Interviewer: The starting design is a nanobody against an acylphosphatase from Planctomycetota.

The target is: MADTAKKIIYKGRVQGVGFRYTASRIADRYELKGYVKNLPDGSVEIFAQGHPDDIQDFIADLQETFAAHIRDREMHKQEPSGRYQGFGIAF

The binder starts as: QLQLVESGGGLVQAGGSMRLSCAASRNIAFFEMGWHRQAPGKQRELVAKILFGNTAYADSVKGRFTISRDNTKNTVYLQMNSLKVEDTAVYYCAAYDSVITETYWGQGTQVTVSS

Backbone model:
């Protein structure tokens, strides 16, 4: 299975609640590459690259952790990028 | 590897109500969930779908049907009110995996609306 990449935008009460820190810890557990960052409109952007099953599990775990905070999700297919060696919080 | 099992179908008179349930074999928090139906001689059509609190409905069922989910029970529901003979169909539960663009289907439950 070749790696894939997804960009996810989470909307809701998702900034200032430990969302980015928790996302980075879960992503490390699944050995995903990419980033998580706050957007000016109050949403959070994630770029996640790895095996499709690992991306699904990361999304499920994150959404369960923040079930009371997330109100909507946008997901977009992206091309994998060689620029990421791990998963980090971006600014 | 996700298994979906529908229940709650049967015979009901026009104007009546019925609630369908869909039990999932594992956690459904990741999935957008939906209901489709297939009437005799027709193609399967979307009835309703839900992701978080965001819902969408086929025009033919708006105001009469309500989709809901309980992630703690891994269960999705379809409340059907003001049923019409035209609602007679096999109803299928669906889970949409948008990471791999794949849909998981249940085996279906028959709903028959008699006049």
């Amino acid at each position: 299975m070749a790696d894939t990449a997804k960009k996810i935008i989470y909307k809701g009460r998702v900034q200032g609640v430990g969302f980015r820190y928790t996302a980075s810890r879960i992503a490390d557990r699944y050995e995903l590459k990419g980033y998580v960052k706050n957007l000016p409109d109050g949403s959070v952007e994630i770029f996640a690259q790895g095996h499709p099953d690992d991306i699904q599990d990361f999304i499920a775990d994150l959404q369960e952790t923040f079930a009371a905070h997330i109100r909507d999700r946008e997901m977009h297919k992206q091309e994998p990028s060689g620029r990421y060696q791990g998963f980090g919080i971006a600014f | 590897q996700l298994q979906l099992v529908e229940s709650g179908g049967g015979l009901v008179q026009a104007g009546g109500s019925m609630r369908l349930s869909c039990a999932a074999s594992r956690n459904i928090a990741f999935f957008e969930m939906g209901w489709h139906r297939q009437a005799p001689g027709k193609q399967r059509e979307l009835v309703a779908k839900i992701l978080f609190g965001n819902t969408a409905y086929a025009d033919s069922v708006k105001g009469r049907f309500t989709i809901s989910r309980d992630n703690t029970k891994n269960t999705v529901y379809l409340q059907m009110n003001s049923l019409k003979v035209e609602d007679t169909a096999v109803y299928y539960c669906a889970a949409y995996d948008s990471v791999i663009t794949e849909t998981y289907w249940g085996q279906g439950t028959q709903v028959t609306v008699s006049s």

How does it sit?

Designer: All structures and binding outcomes here are computed, not measured. Numbering is sequential along each chain, with no antibody scheme.

In the binder's CDR1, Asn27 hydrogen-bonds to target Glu64, while Ala29 and Phe30 lie along the same target helix. In CDR2, Leu51, Phe52 and Asn54 meet the target's stretch from Ile70 to Arg73. In CDR3, Val99 and Ile100 rest against target Pro52.

Interviewer: That is our parent sequence, then. Good or bad for binding: R26K/F30L/L51D?

Designer: Very bad, by the prediction. In the parent sequence, binder Phe30 covers target Gln56, Ile59 and Ala60, binder Leu51 leans on target Arg73, and binder Arg26 only grazes the surface. The variant has no reliable placement, so I can't tell which edit is responsible.

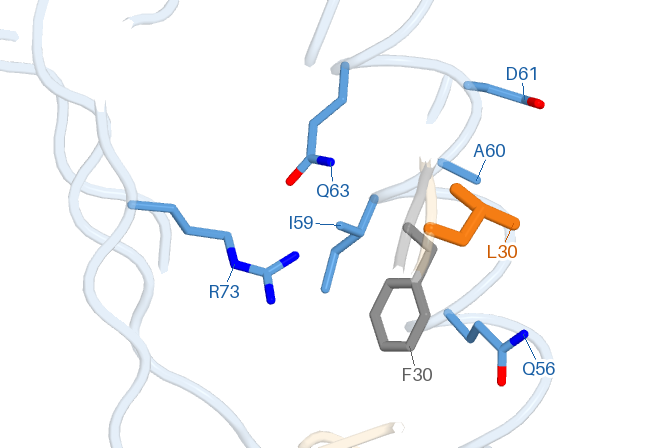
F30L is laid onto the parent sequence's pose near target Gln56, Ile59 and Ala60, with the old side chain gray, the new one orange and target residues blue. The close-ups each come from a single predicted structure, whose polar contacts are dashed; the text counts only contacts that most of the models share.

Interviewer: For A29Q/F30L, which way does binding move?

Designer: Sharply downward, in the model. Binder Ala29 sits against target Glu64 and makes a backbone hydrogen bond with target Gln63. Glutamine may be too long for a spot so near the helix, but no convincing complex emerges, and F30L could contribute.

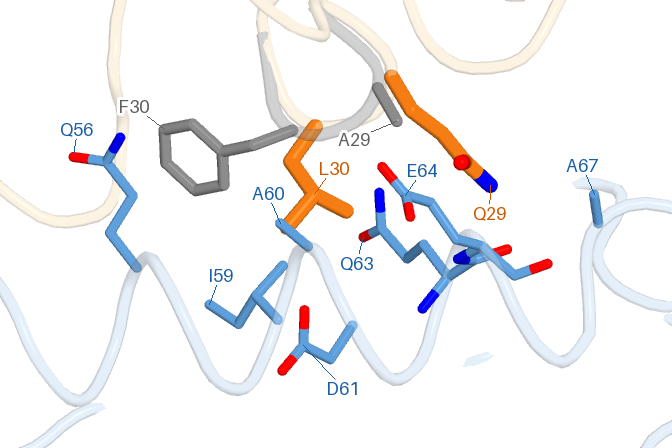
A29Q/F30L is overlaid on the parent sequence's pose beside target Ala60, Gln63 and Glu64.

Interviewer: Can I order F30L/F52M without worrying about losing binding?

Designer: No, binding is predicted to drop steeply. Binder Phe52 normally spreads across target Gln63 and Ile70 through Arg73. Both edits replace rigid rings with more flexible side chains, and the binder's position becomes uncertain. Every trial so far includes F30L, but none tests it alone.

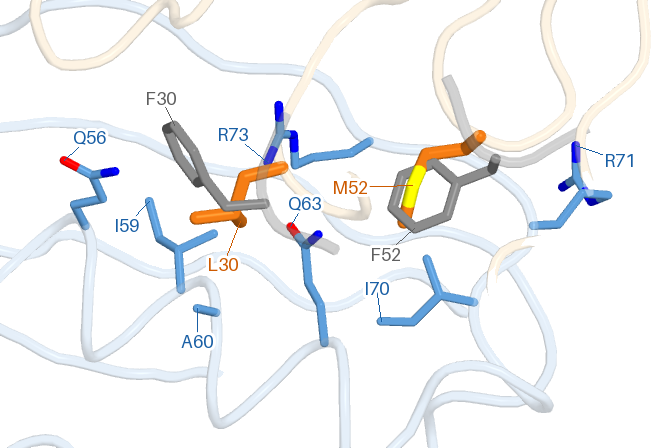
F30L/F52M is shown with target Ile59, Gln63, Ile70 and Arg73.

Interviewer: Rate L51I/S98W as a modification to binding.

Designer: Most likely very harmful, the model says. Binder Leu51 rests on target Arg73, and binder Ser98 just brushes target Lys6, Arg73 and Met75. Tryptophan may not fit where serine does, and isoleucine branches closer to the backbone than leucine. Without a dependable structure, crowding is only an inference.

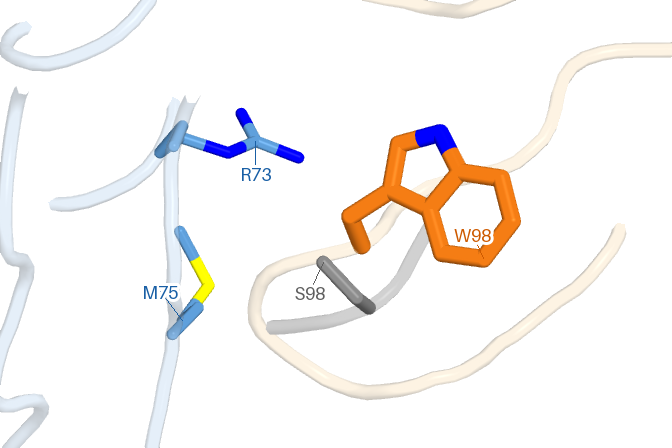
S98W appears beside target Arg73 and Met75.

Interviewer: Is N27Y/F31T/D97Q good or bad for binding?

Designer: Bad, with a large predicted loss. Binder Asn27 had the hydrogen bond to target Glu64, whereas binder Phe31 and Asp97 only skimmed target Gln56. Tyrosine might suit the helix poorly, or the other edits might disturb the loops. There are no trustworthy new contacts to settle it.

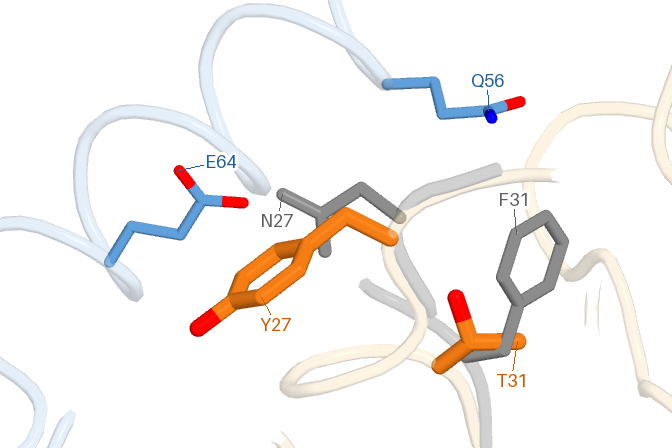
N27Y/F31T is superimposed on the parent sequence's pose near target Gln56 and Glu64.

Interviewer: In which direction does N27R/T101D take binding?

Designer: Upward: predicted binding improves. Binder Arg27 replaces the hydrogen bond with salt bridges to target Asp61 and Glu64, and its long, positive side chain plausibly suits that acidic face. Binder Asp101 pairs with target Lys77, where threonine had no lasting contact. Elsewhere, binder Ser98 settles against target Met75, and binder Phe30 leaves target Ala60. I can't divide the credit, and both edits enter the parent sequence.

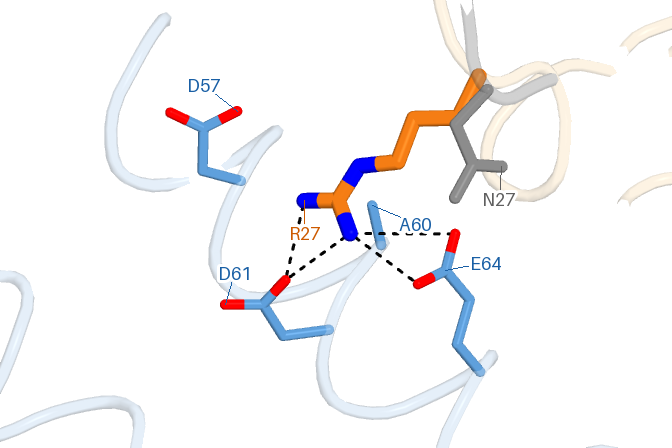
N27R is shown with target Asp57, Ala60, Asp61 and Glu64.

Interviewer: Could I order N54I/S98G on that background without losing binding?

Designer: No, binding is expected to drop. Binder Asn54 hydrogen-bonds to target Asp72 and the backbone of target Arg71, while isoleucine merely rests against Asp72. Binder Gly98 keeps the backbone bond with target Lys6 but gives up serine's hydrogen bond to target Arg73 and its contact with target Met75. Losing either polar side chain could explain the decline.

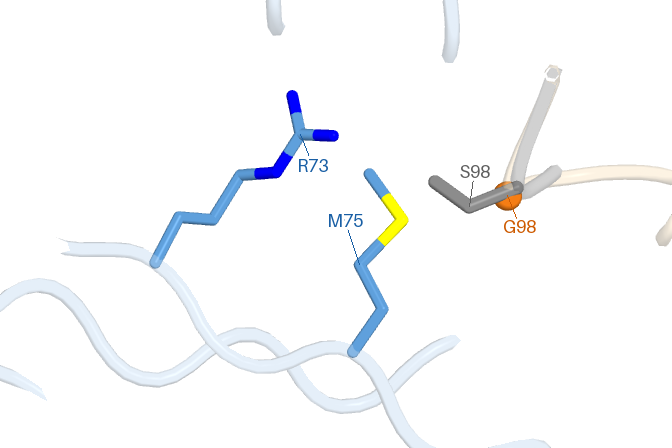
S98G is drawn next to target Arg73 and Met75.

Interviewer: How would you rate F52P/D97S?

Designer: Very harmful to modelled binding. Binder Pro52 still touches target Gln63 but loses the ring's coverage of target Ile70 through Arg73. Hydrogen bonds also vanish from binder Ala29, Asn54 and Ser98 to target Gln63, Arg71 and Arg73, respectively, so proline's constrained backbone may shift the whole fit. Binder Ser97 gains a hydrogen bond to target Gln56, apparently too little to compensate.

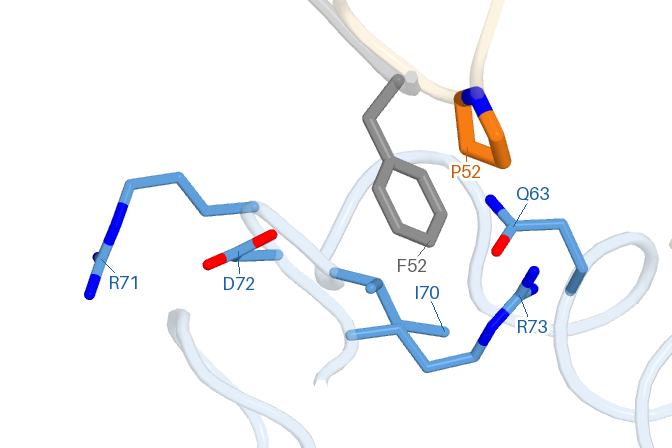
F52P appears with target Gln63 and Ile70 through Arg73.

Interviewer: Good or bad for binding: N54G/S98N?

Designer: Bad, and the computed loss is large. Binder Asn98 keeps the same contacts as serine, while binder Gly54 loses the hydrogen bonds to target Arg71 and Asp72. That points toward N54G, although it isn't tested separately.

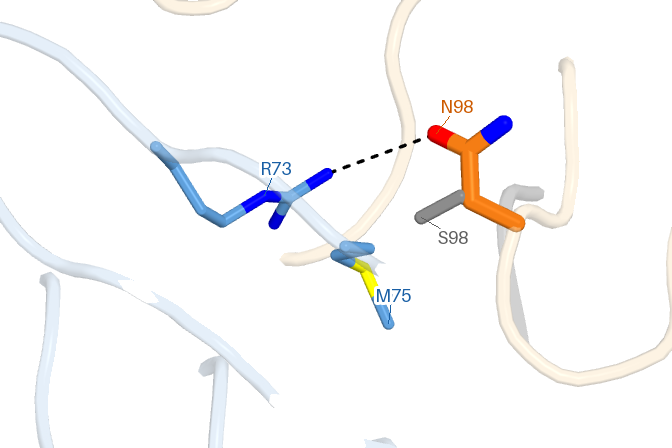
S98N is shown alongside target Arg73 and Met75.

Interviewer: For R27N/F52L, what is the direction of any change?

Designer: Upward: modelled binding improves. Binder Leu52 keeps phenylalanine's contacts with target Gln63, Ile70, Asp72 and Arg73, dropping only Arg71, and binder Ala29 gains contact with target Ala60. Binder Asn27 trades the salt bridges for its old hydrogen bond to target Glu64. Perhaps the compact leucine lets the binder seat better, but the contacts don't fully explain the gain. Both edits pass into the parent sequence, which retains T101D.

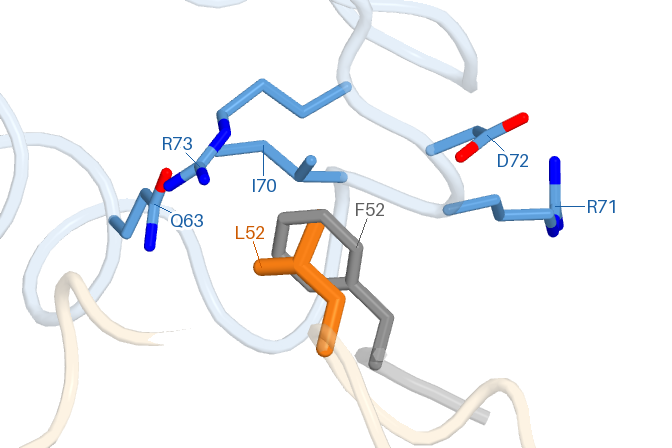
F52L is drawn among target Gln63 and Ile70 through Arg73.

Interviewer: Can I order F30I/D97Y and expect to keep binding?

Designer: No, the prediction is a severe drop. In the parent sequence, binder Phe30 lies on target Gln56, Ile59 and Ala60, and binder Asp97 now hydrogen-bonds to that same Gln56. A branched isoleucine and a bulky tyrosine may crowd this area, though the variant can't be placed with confidence.

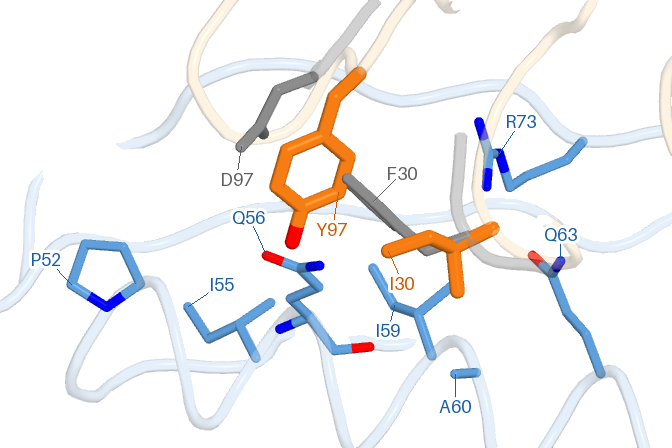
F30I/D97Y appears near target Pro52, Gln56, Ile59 and Ala60.

Interviewer: Rate A29K/L52H for its effect on binding.

Designer: Strongly harmful, as predicted binding goes. Binder Ala29 tucks against target Ala60 and Glu64, where lysine may lack room. Histidine puts a polar ring where binder Leu52 meets target Ile70 and its neighbours. Either could matter, and no credible binding arrangement remains to inspect.

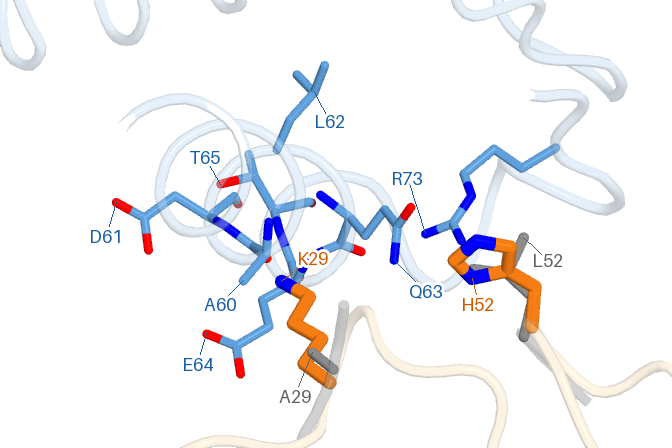
A29K/L52H is laid onto the parent sequence's pose by target Ala60, Gln63, Glu64 and Arg73.

Interviewer: Is N27Y/L52R/N54R good or bad?

Designer: Very bad for predicted binding. It replaces binder Asn27 and Asn54, which hydrogen-bond to target Glu64 and the target's Arg71 backbone, along with the binder's hydrophobic Leu52. The new arginines might be repelled by target Arg71 and Arg73, but the complex is too uncertain to show that.

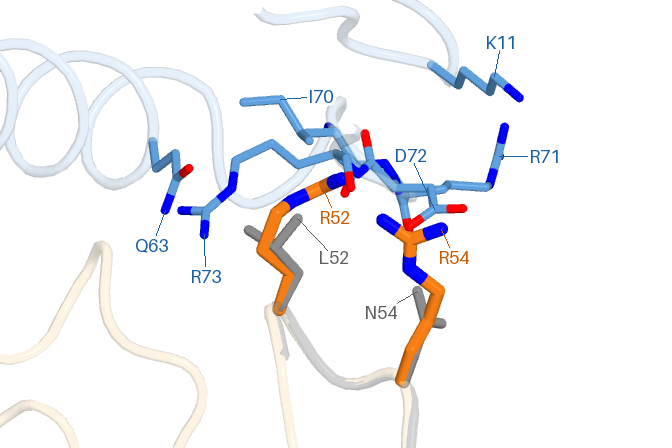
L52R/N54R is overlaid on the parent sequence's pose near target Arg71, Asp72 and Arg73.

Interviewer: Which way does binding go with A29E/L51E?

Designer: Far downward, in the prediction. Replacing binder Ala29 puts a larger, negative side chain beside target Glu64, which probably suits neither the space nor the charge. Binder Leu51 now only grazes target Arg73. Glutamate could in principle pair with that arginine, but the model finds no reliable fit.

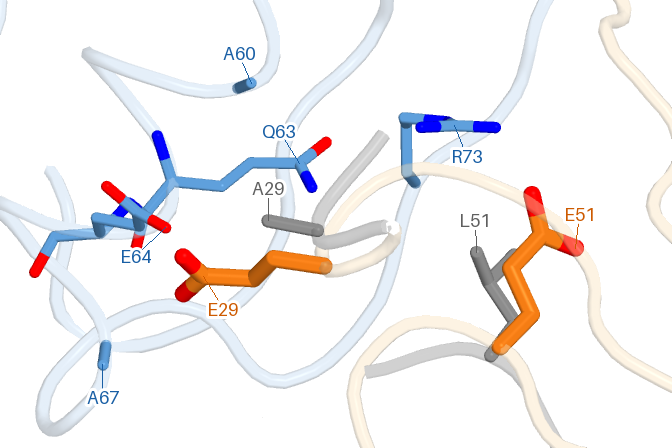
A29E/L51E is superimposed on the parent sequence's pose beside target Ala60, Glu64 and Arg73.

Interviewer: Can I order N27R/I28T/F30G without worrying about losing binding?

Designer: Yes, binding is predicted to improve. Binder Arg27 regains the salt bridges to target Asp61 and Glu64. Binder Gly30 sheds the ring's contacts with the helix but preserves the backbone hydrogen bond to target Arg73, and binder residue 28 has no steady contact before or after. Salt bridges also appear from binder Arg26 to target Asp53 and from binder Asp101 to target Lys6.

Glycine may let the loop settle in a way that leucine and isoleucine don't, though no trial separates these edits. All three join the parent sequence.

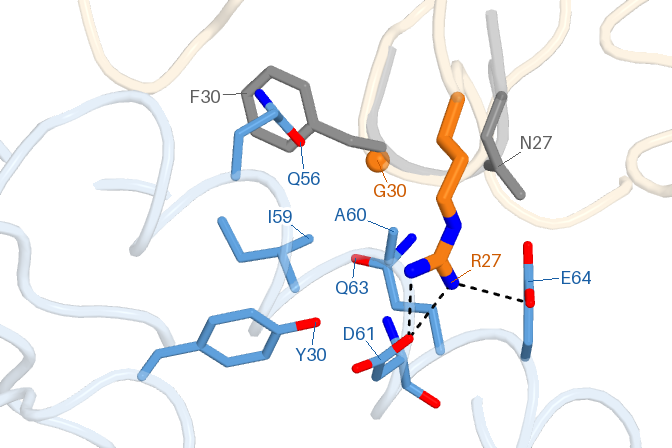
N27R/F30G is shown with target Gln56, Ile59, Asp61 and Glu64.

Interviewer: How do you rate F31N/S98V/V99E?

Designer: Most likely very harmful, according to the model. Binder Phe31 rests on target Gln56, binder Ser98 hydrogen-bonds to target Arg73, and binder Val99 nestles against target Pro52, Ile55 and Gln56. The edits remove a ring and a hydroxyl and bring charge to a largely hydrophobic patch. Any of these might explain why the variant has no clear placement.

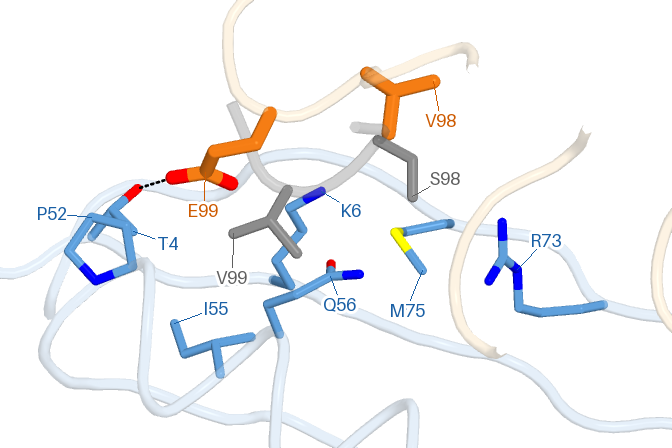
S98V/V99E appears among target Lys6, Pro52, Ile55, Arg73 and Met75.

Interviewer: Which design ranks best overall?

Designer: The one carrying N27R/I28T/F30G/F52L/T101D relative to the start. Its predicted binding is far better than the starting design's, with moderate confidence in the interface.

Its sequence is: QLQLVESGGGLVQAGGSMRLSCAASRRTAGFEMGWHRQAPGKQRELVAKILLGNTAYADSVKGRFTISRDNTKNTVYLQMNSLKVEDTAVYYCAAYDSVIDETYWGQGTQVTVSS

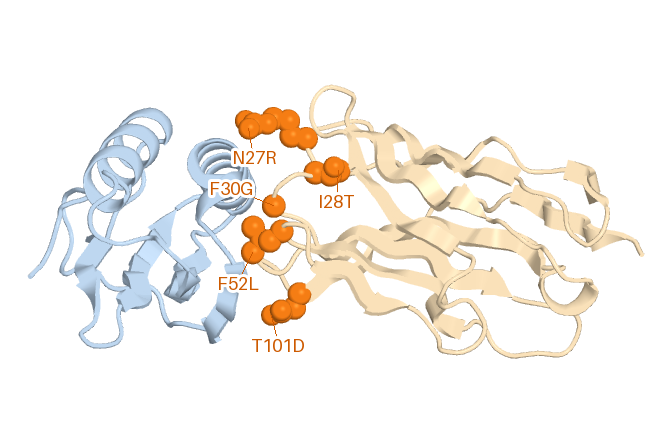
The whole final complex shows the target in pale blue and the binder in pale orange, with side chains that differ from the start as orange spheres.

Interviewer: What does this target want from a binder?

Designer: The predictions favor complementary charges around a compact core. Binder Arg26 and Arg27 face the target's acidic Asp53, Asp61 and Glu64, though asparagine also serves at binder position 27, and binder Asp101 meets target Lys6. Small binder residues, Ala29 and Gly30, make backbone hydrogen bonds with target Gln63 and Arg73.

Hydrophobic contact comes from binder Leu51 and Leu52 around target Arg73, and from binder Phe31, Val99 and Ile100 along the target helix between Pro52 and Gln56. Short polar side chains suit binder positions 54, 97 and 98, where asparagine, aspartate and serine hydrogen-bond to the target's Arg71 backbone, Gln56 and Arg73, respectively.

On the binder, the predictions disfavor long side chains at 29, leucine or isoleucine at 30, acids at 51 or 99, proline or polar residues at 52, and replacing Asn54, Asp97 or Ser98. Because every trial combines edits, each preference remains an inference.